Designing a minibinder against FabZ

The target is FabZ, the 3-hydroxyacyl-[acyl-carrier-protein] dehydratase of bacterial fatty acid synthesis. The site is an exposed strand edge beside a largely hydrophobic surface formed by a helix and nearby loops.

Target sequence: MQFNISDIIKILPHSYPFLLVDRVIECDPSKSIKAIKNVTFNEPFFIGHFPNHPIMPGVLIVESLAQASAICILGKGSKSTMENKVVYLMSIENAKFRKPVTPGDTLILQADFKNARLSVCKFECFAYVGEEKVAEATILAMLQNI

Starting binder, 63 residues: HSEQVAFRKRVAEGIVEYMRSQSEEAFPDLEVEVESSISFSFDEEKGRVILFLNARVVLRPKN

The two are predicted to dock like this:
């Protein structure tokens, strides 16, 4: 399954400028997802990060992986059923940050579902630029009502 | 070498702080602690420092 930004806006509770996933290129619901984040110079998170040396904050790479994982679990469910819900990062296991991400990069976000307990879902996640793995982590994320 | 380590340490600190802040907002009636472990290795082939991170949110009742 593939999702454009109009689909993603209906799936996730996140909004501009914190919605980071641009497109879903492959999704097997509740099993695996492959998504895209285009990293461009005019993004707000480059303000002050860093003068004359723009680097995507590592926390936002992790957040992008968490958002892809959330899409994988939620699928094309109605946004009204997810109203007032937030996705919280509960743990990061065996995370590796291998290469800085800069403007002009396209992040490929891969997330593979492992298991879930209550409202906490576990995903094995990888981020690529081209064929190079720039980051990876096992993420536990929780869906919480506001 | 040391410049890359400093950069990677800031990455780890940023992630931990994000997890703390997000959890404090989500659970305002609970005490939030983030337990973490951080280490580094040097990839000689690529000339890059790799950050290794584990972090988890621990929630406890407030007194």
């Amino acid at each position: 399954m593939q999702f454009n930004i109009s689909d993603i806006i209906k799936i996730l509770p996140h909004s501009y400028p914190f919605l980071l996933v641009d497109r879903v290129i492959e999704c097997d619901p509740s099993k695996s997802i492959k998504a895209i984040k285009n990293v461009t110079f005019n993004e707000p998170f480059f303000i002050g990060h860093f003068p004359n040396h723009p680097i995507m904050p590592g926390v936002l790479i992790v957040e992008s992986l968490a958002q892809a994982s959330a899409i994988c679990i939620l699928g094309k469910g109605s946004k009204s059923t997810m109203e007032n819900k937030v996705v919280y990062l509960m743990s990061i296991e065996n995370a590796k940050f291998r290469k800085p991400v800069t403007p002009g990069d396209t992040l490929i976000l891969q997330a593979d579902f492992k298991n879930a307990r209550l409202s906490v879902c576990k995903f094995e996640c990888f981020a690529y630029v081209g064929e190079e793995k720039v980051a990876e982590a096992t993420i536990l994320a929780m869906l919480q009502n506001i | 070498h040391s410049e890359q380590v400093a950069f990677r340490k800031r990455v780890a600190e940023g992630i931990v702080e994000y997890m703390r802040s997000q959890s404090e907002e989500a659970f305002p009636d609970l005490e939030v602690e983030v337990e973490s472990s951080i280490s580094f290795s040097f990839d000689e082939e690529k000339g890059r420092v790799i950050l290794f991170l584990n972090a988890r949110v621990v929630l406890r009742p407030k007194n």

All structures and binding effects here come from computation, not measurement.

At the start, the binder's second strand pairs with the target's edge: binder Leu51, Leu53, Ala55 and Val57 form backbone hydrogen bonds with target Phe97, Ala95, Ile92 and Met90, respectively. The binder's first helix lies alongside, reaching from target Phe50 past Val59 to Tyr88. Each round alters the best binder so far, called the parent, and is compared with it.

Q: Round 1 makes the substitution G14E in the first helix. What happens?

A: Predicted affinity rises, and this becomes the parent. Binder Gly14 only grazes target Val59, while Glu14 also brushes target His49 and Pro57, and binder Arg10 settles against target Phe50. Glutamate favors a helix more than glycine does, so a steadier helix may contribute.

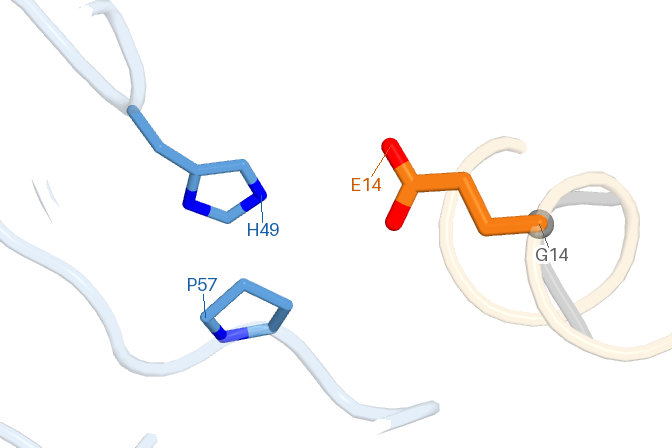
G14E is shown with the old residue in gray, the new side chain in orange, and target His49 and Pro57 in blue. The close-ups each come from a single predicted structure, whose polar contacts are dashed; the discussion ignores those that don't recur across predictions.

Q: Round 2 combines F7M in the helix with L51F in the pairing strand. How does it fare?

A: Computed binding goes down sharply, so the parent stays. Binder Met7 keeps phenylalanine's contact with target Phe50 but loses Ile55. Binder Phe51 retains leucine's backbone bond and contact with target Phe97, while binder Arg8 loses its hold on target Phe97 and Arg98. This round alone cannot separate the two substitutions.

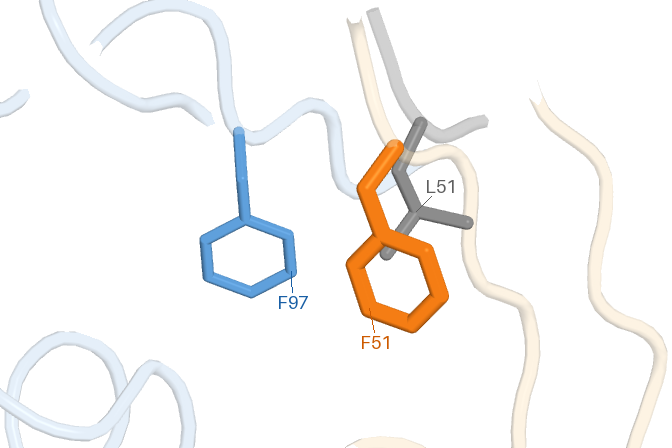
L51F is shown beside target Phe97.

Q: What does L51Q do on its own in round 3?

A: Predicted affinity falls steeply, and the variant is dropped. Binder Gln51 still pairs with and touches target Phe97, though binder Arg8 again loses its contacts. A polar amide is probably a poor replacement for leucine's hydrocarbon beside that ring.

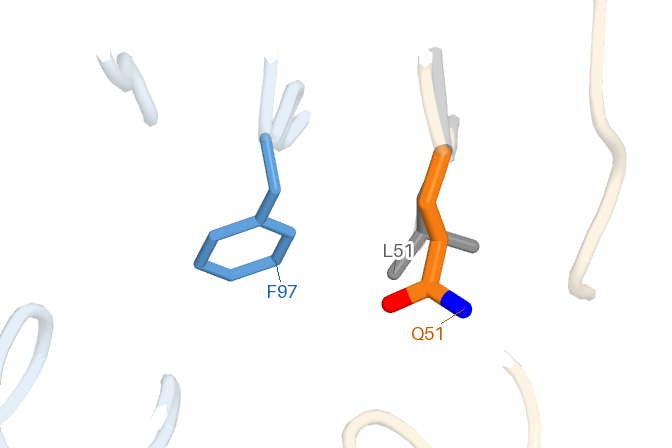
L51Q is shown with target Phe97.

Q: Round 4 tries L51F alone. How does it compare with the parent?

A: It is expected to be a much weaker binder and is set aside. Binder Phe51 keeps the link to target Phe97, but binder Arg8 and Val11 both lose contact with that residue. The larger ring may crowd the helix away, suggesting that shape matters as well as hydrophobicity.

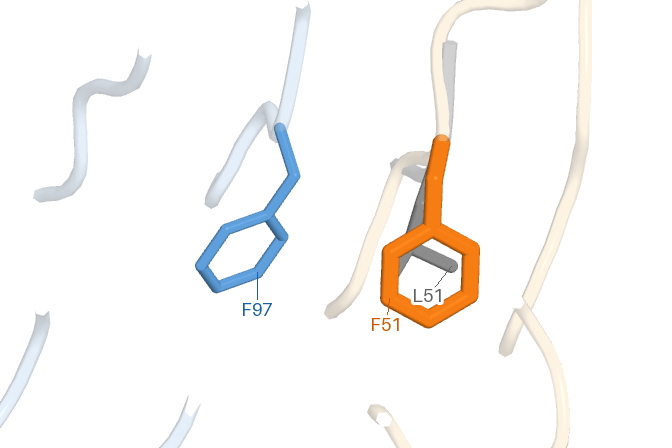
L51F appears next to target Phe97.

Q: Round 5 makes A26P and F27I where the helix gives way to a loop. What follows?

A: Predicted affinity decreases greatly, and neither is kept. In the parent, binder Ala26 rests against target Tyr88, and binder Phe27 against target Met142 and Gln144. The variant cannot be placed reliably, so its contacts are unknown. Proline may distort the helix end, or the missing ring may matter.

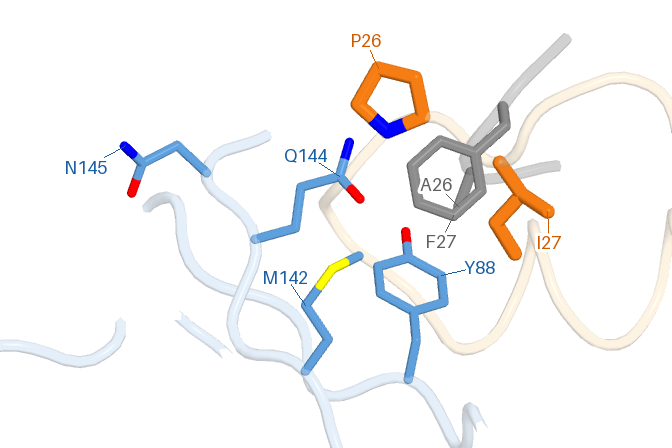
A26P and F27I are overlaid on the parent's pose, with target Tyr88, Met142, Gln144 and Asn145.

Q: Round 6 removes a charge from the helix with R10Q. What is the effect?

A: Computed binding is about the same, and the parent stays. Binder Arg10 lies against target Phe50, which the shorter Gln10 only skims. That contact appears to contribute little.

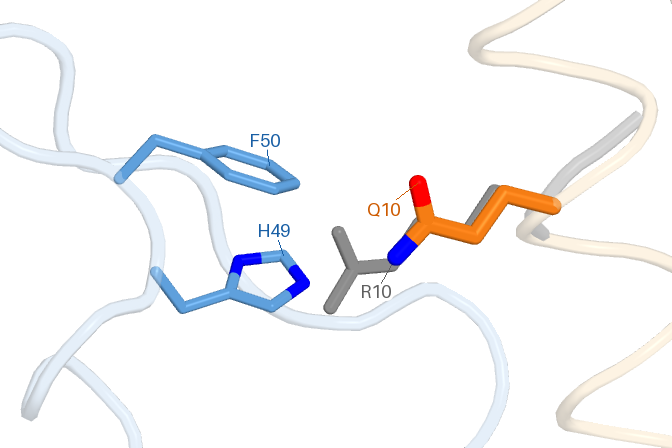
R10Q is shown near target His49 and Phe50.

Q: Round 7 exchanges one ring for another early in the helix, with F7H. What results?

A: Predicted affinity increases, giving a new parent. Binder His7, smaller and more polar, touches target Phe50 and Ile55 as phenylalanine does. Binder Arg8 shifts to target Pro100, giving up its contact with target Phe97 and its bonds to the Phe97 and Arg98 backbone. The contacts do not clearly explain the gain, but they suggest those bonds are dispensable.

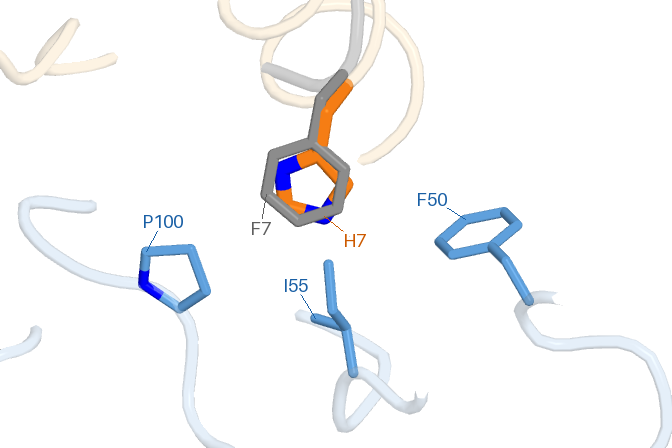
F7H is shown among target Phe50, Ile55 and Pro100.

Q: Round 8 changes neighbors in mid-helix, E14Y and I15L. How does the pair do?

A: Computed binding goes far down, and the parent stands. There, binder Glu14 lightly meets target His49, Pro57 and Val59, and binder Ile15 sits against target Val59 and Phe97. The variant has no trustworthy modelled position. Tyrosine's bulk or leucine's different branching could spoil the fit, but neither is isolated.

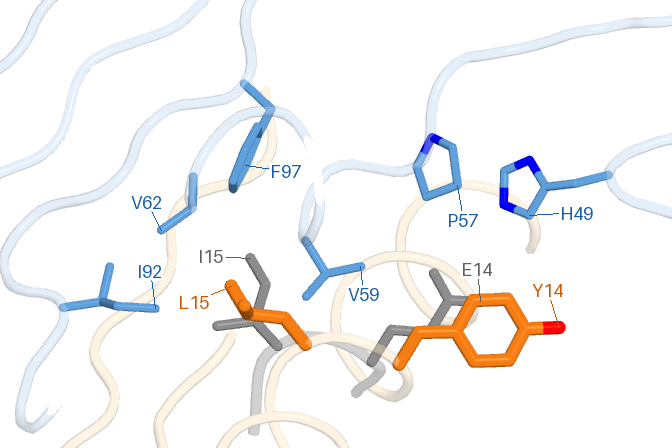
E14Y and I15L are shown with target His49, Pro57, Val59, Val62, Ile92 and Phe97.

Q: What comes of N54I, on the pairing strand, in round 9?

A: Predicted affinity falls, so asparagine stays. Binder Asn54 hydrogen-bonds to the backbone of target Asn94, whereas Ile54 merely brushes target Ile92 and Asn94. Binder Met19 also loses target Leu89. The likely cost is the hydrogen bond, which a hydrocarbon side chain cannot make.

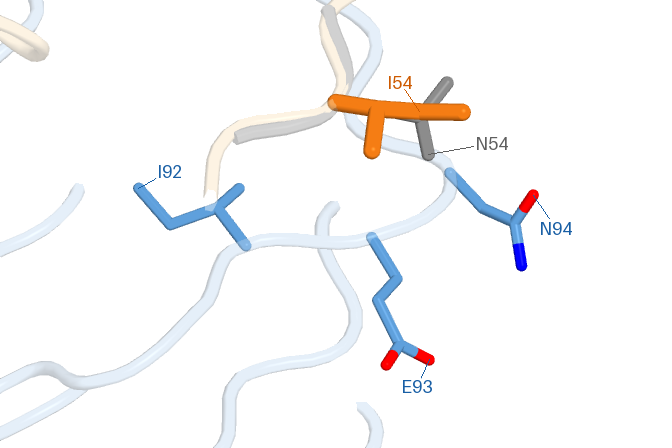
N54I is shown beside target Ile92, Glu93 and Asn94.

Q: Round 10 applies L51Q to the parent that now carries His7. What happens here?

A: Predicted affinity again decreases sharply, and leucine remains. Binder Gln51 preserves the backbone bond and contact with target Phe97, while binder Val11 loses touch with that ring. This parent already lacks the bonds from binder Arg8, which points toward the side chain at binder position 51 itself.

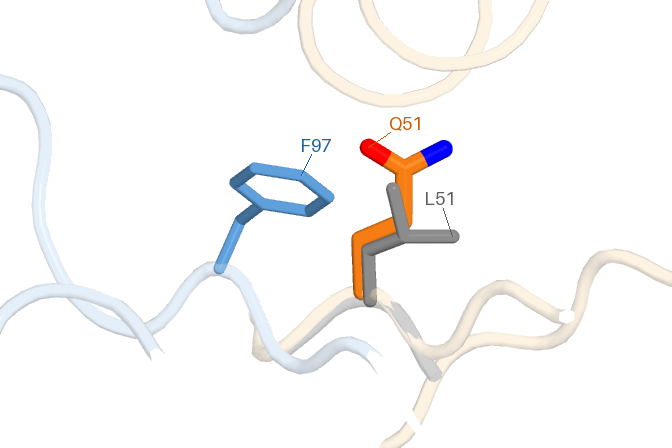
L51Q is drawn against target Phe97.

Q: Round 11 reverses a charge on the helix with E14K. What does that do?

A: The variant is expected to be a weaker binder and is not kept. Binder Lys14 grazes target Val59 but lacks glutamate's light contacts with His49 and Pro57, and binder Arg10 leaves target Phe50. Binder Arg8 regains its bonds to the target backbone without making up the loss. Lysine may repel binder Arg10, one turn away, where glutamate could attract it.

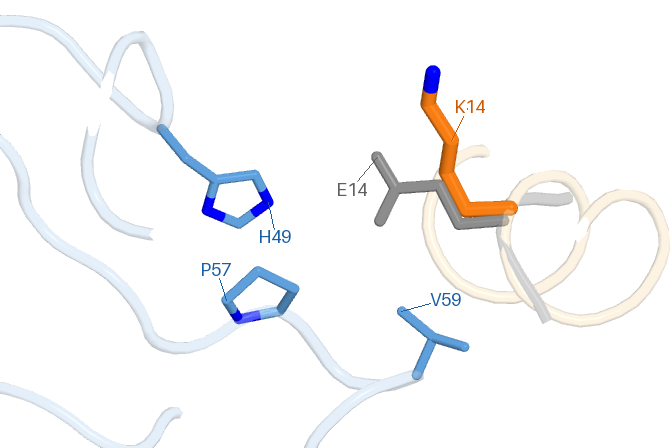
E14K is shown with target His49, Pro57 and Val59.

Q: Round 12 shortens a helix side chain with I15V. How does it fare?

A: Predicted affinity holds roughly level, leaving the parent in place. Binder Val15 still meets target Val59 but, unlike isoleucine, falls short of target Phe97. This small trim seems tolerable.

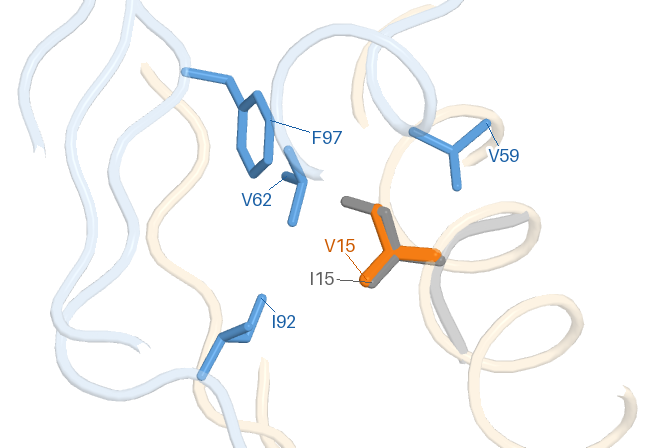
I15V is shown among target Val59, Val62, Ile92 and Phe97.

Q: Round 13 tries R10Q in the current parent. What is the result?

A: Computed binding scarcely moves, and arginine stays. This time binder Gln10 maintains the contact with target Phe50, and binder Arg8 recovers its bonds to the backbone of target Phe97 and Arg98. A positive charge seems unnecessary at binder position 10.

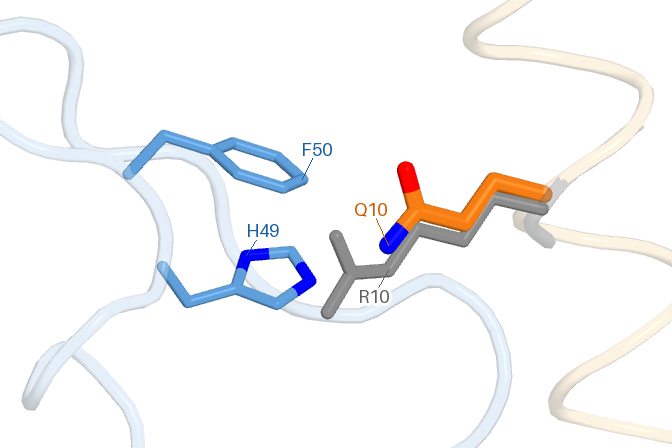
R10Q appears beside target His49 and Phe50.

Q: Round 14 pairs R8W in the helix with F52H in the strand. What do they do?

A: Computed binding goes up, and both enter the parent. Where binder Arg8 touches only target Pro100, Trp8 spreads across target Phe97, Arg98, Lys99 and Pro100. Binder His52 lies against target Lys96, as phenylalanine does. Meanwhile, binder His7 loses target Phe50, and binder Val11 loses target Phe97. The broad tryptophan ring offers a plausible explanation, but the gain can only be assigned to the pair.

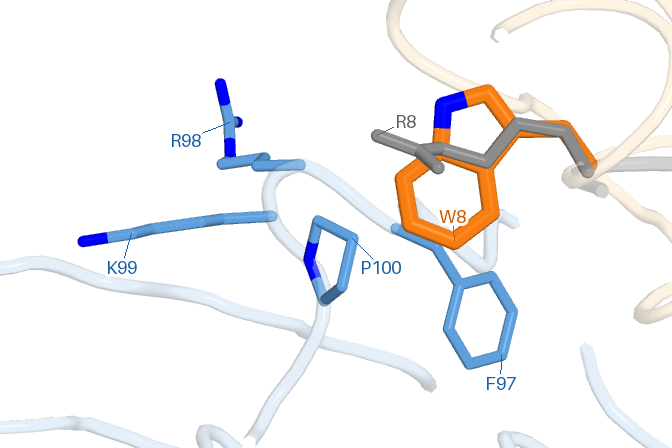
R8W is shown with target Phe97, Arg98, Lys99 and Pro100.

Q: Round 15 makes L51N and L59E, both on the pairing strand. What follows?

A: Predicted affinity falls a long way, and both are discarded. The contacts do not explain it: binder Asn51 still pairs with and touches target Phe97, and binder Glu59 skims target Met90 as leucine does. Losing binder Leu51 fits the earlier drops, although L59E may contribute.

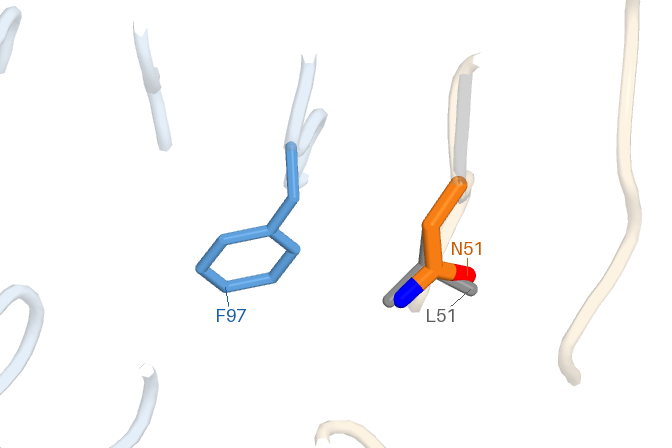
L51N is shown next to target Phe97.

Q: Round 16 places a ring at the helix end with A26F. How does it compare?

A: Predicted affinity is essentially unchanged, so alanine stays. Binder Phe26 keeps target Tyr88 and adds Val86, and binder Ser23 and Phe27 also engage that tyrosine. However, binder Phe27 loses target Met142, and the side chain of binder Val57 loses target Met90. The gains and losses may cancel.

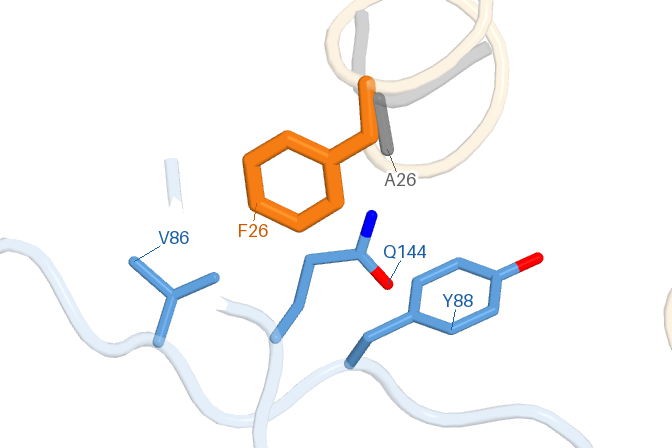
A26F is shown near target Val86, Tyr88 and Gln144.

The best design is the parent from round 14, carrying F7H, R8W, G14E and F52H. It is expected to be a much stronger binder than the start, and its interface is modelled with confidence.

Final sequence: HSEQVAHWKRVAEEIVEYMRSQSEEAFPDLEVEVESSISFSFDEEKGRVILHLNARVVLRPKN

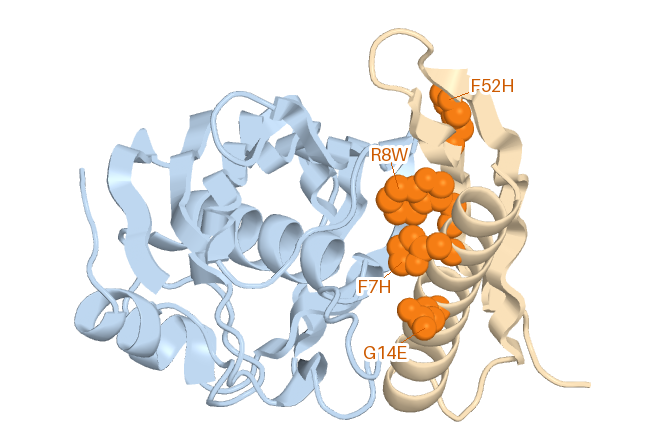
The whole final complex is shown with the target in pale blue, the binder in pale orange, and side chains that differ from the start as orange spheres.

For this target, the predictions favor a strand paired along target Met90 to Phe97 through binder positions 51, 53, 55 and 57, with a helix covering the neighboring surface. On the binder's strand, they favor leucine at 51 and a hydrogen-bonding asparagine at 54. On its helix, they favor histidine at 7, glutamate at 14, isoleucine or valine at 15, and tryptophan at 8, tested only together with histidine at strand position 52. Binder position 10 accepts arginine or glutamine, and 26 accepts alanine or phenylalanine.

Other modelled contacts go untested: binder Tyr18 hydrogen-bonds to target Glu63, binder Met19 nestles against target Leu89 and Ile92, binder Gln22 bonds to the backbone of target Leu89, and binder Arg48 forms a salt bridge with target Glu132. The predictions argue against E14K, N54I, and the pairs A26P with F27I and E14Y with I15L. Most consistently, they argue against a polar or aromatic replacement for binder Leu51 beside target Phe97.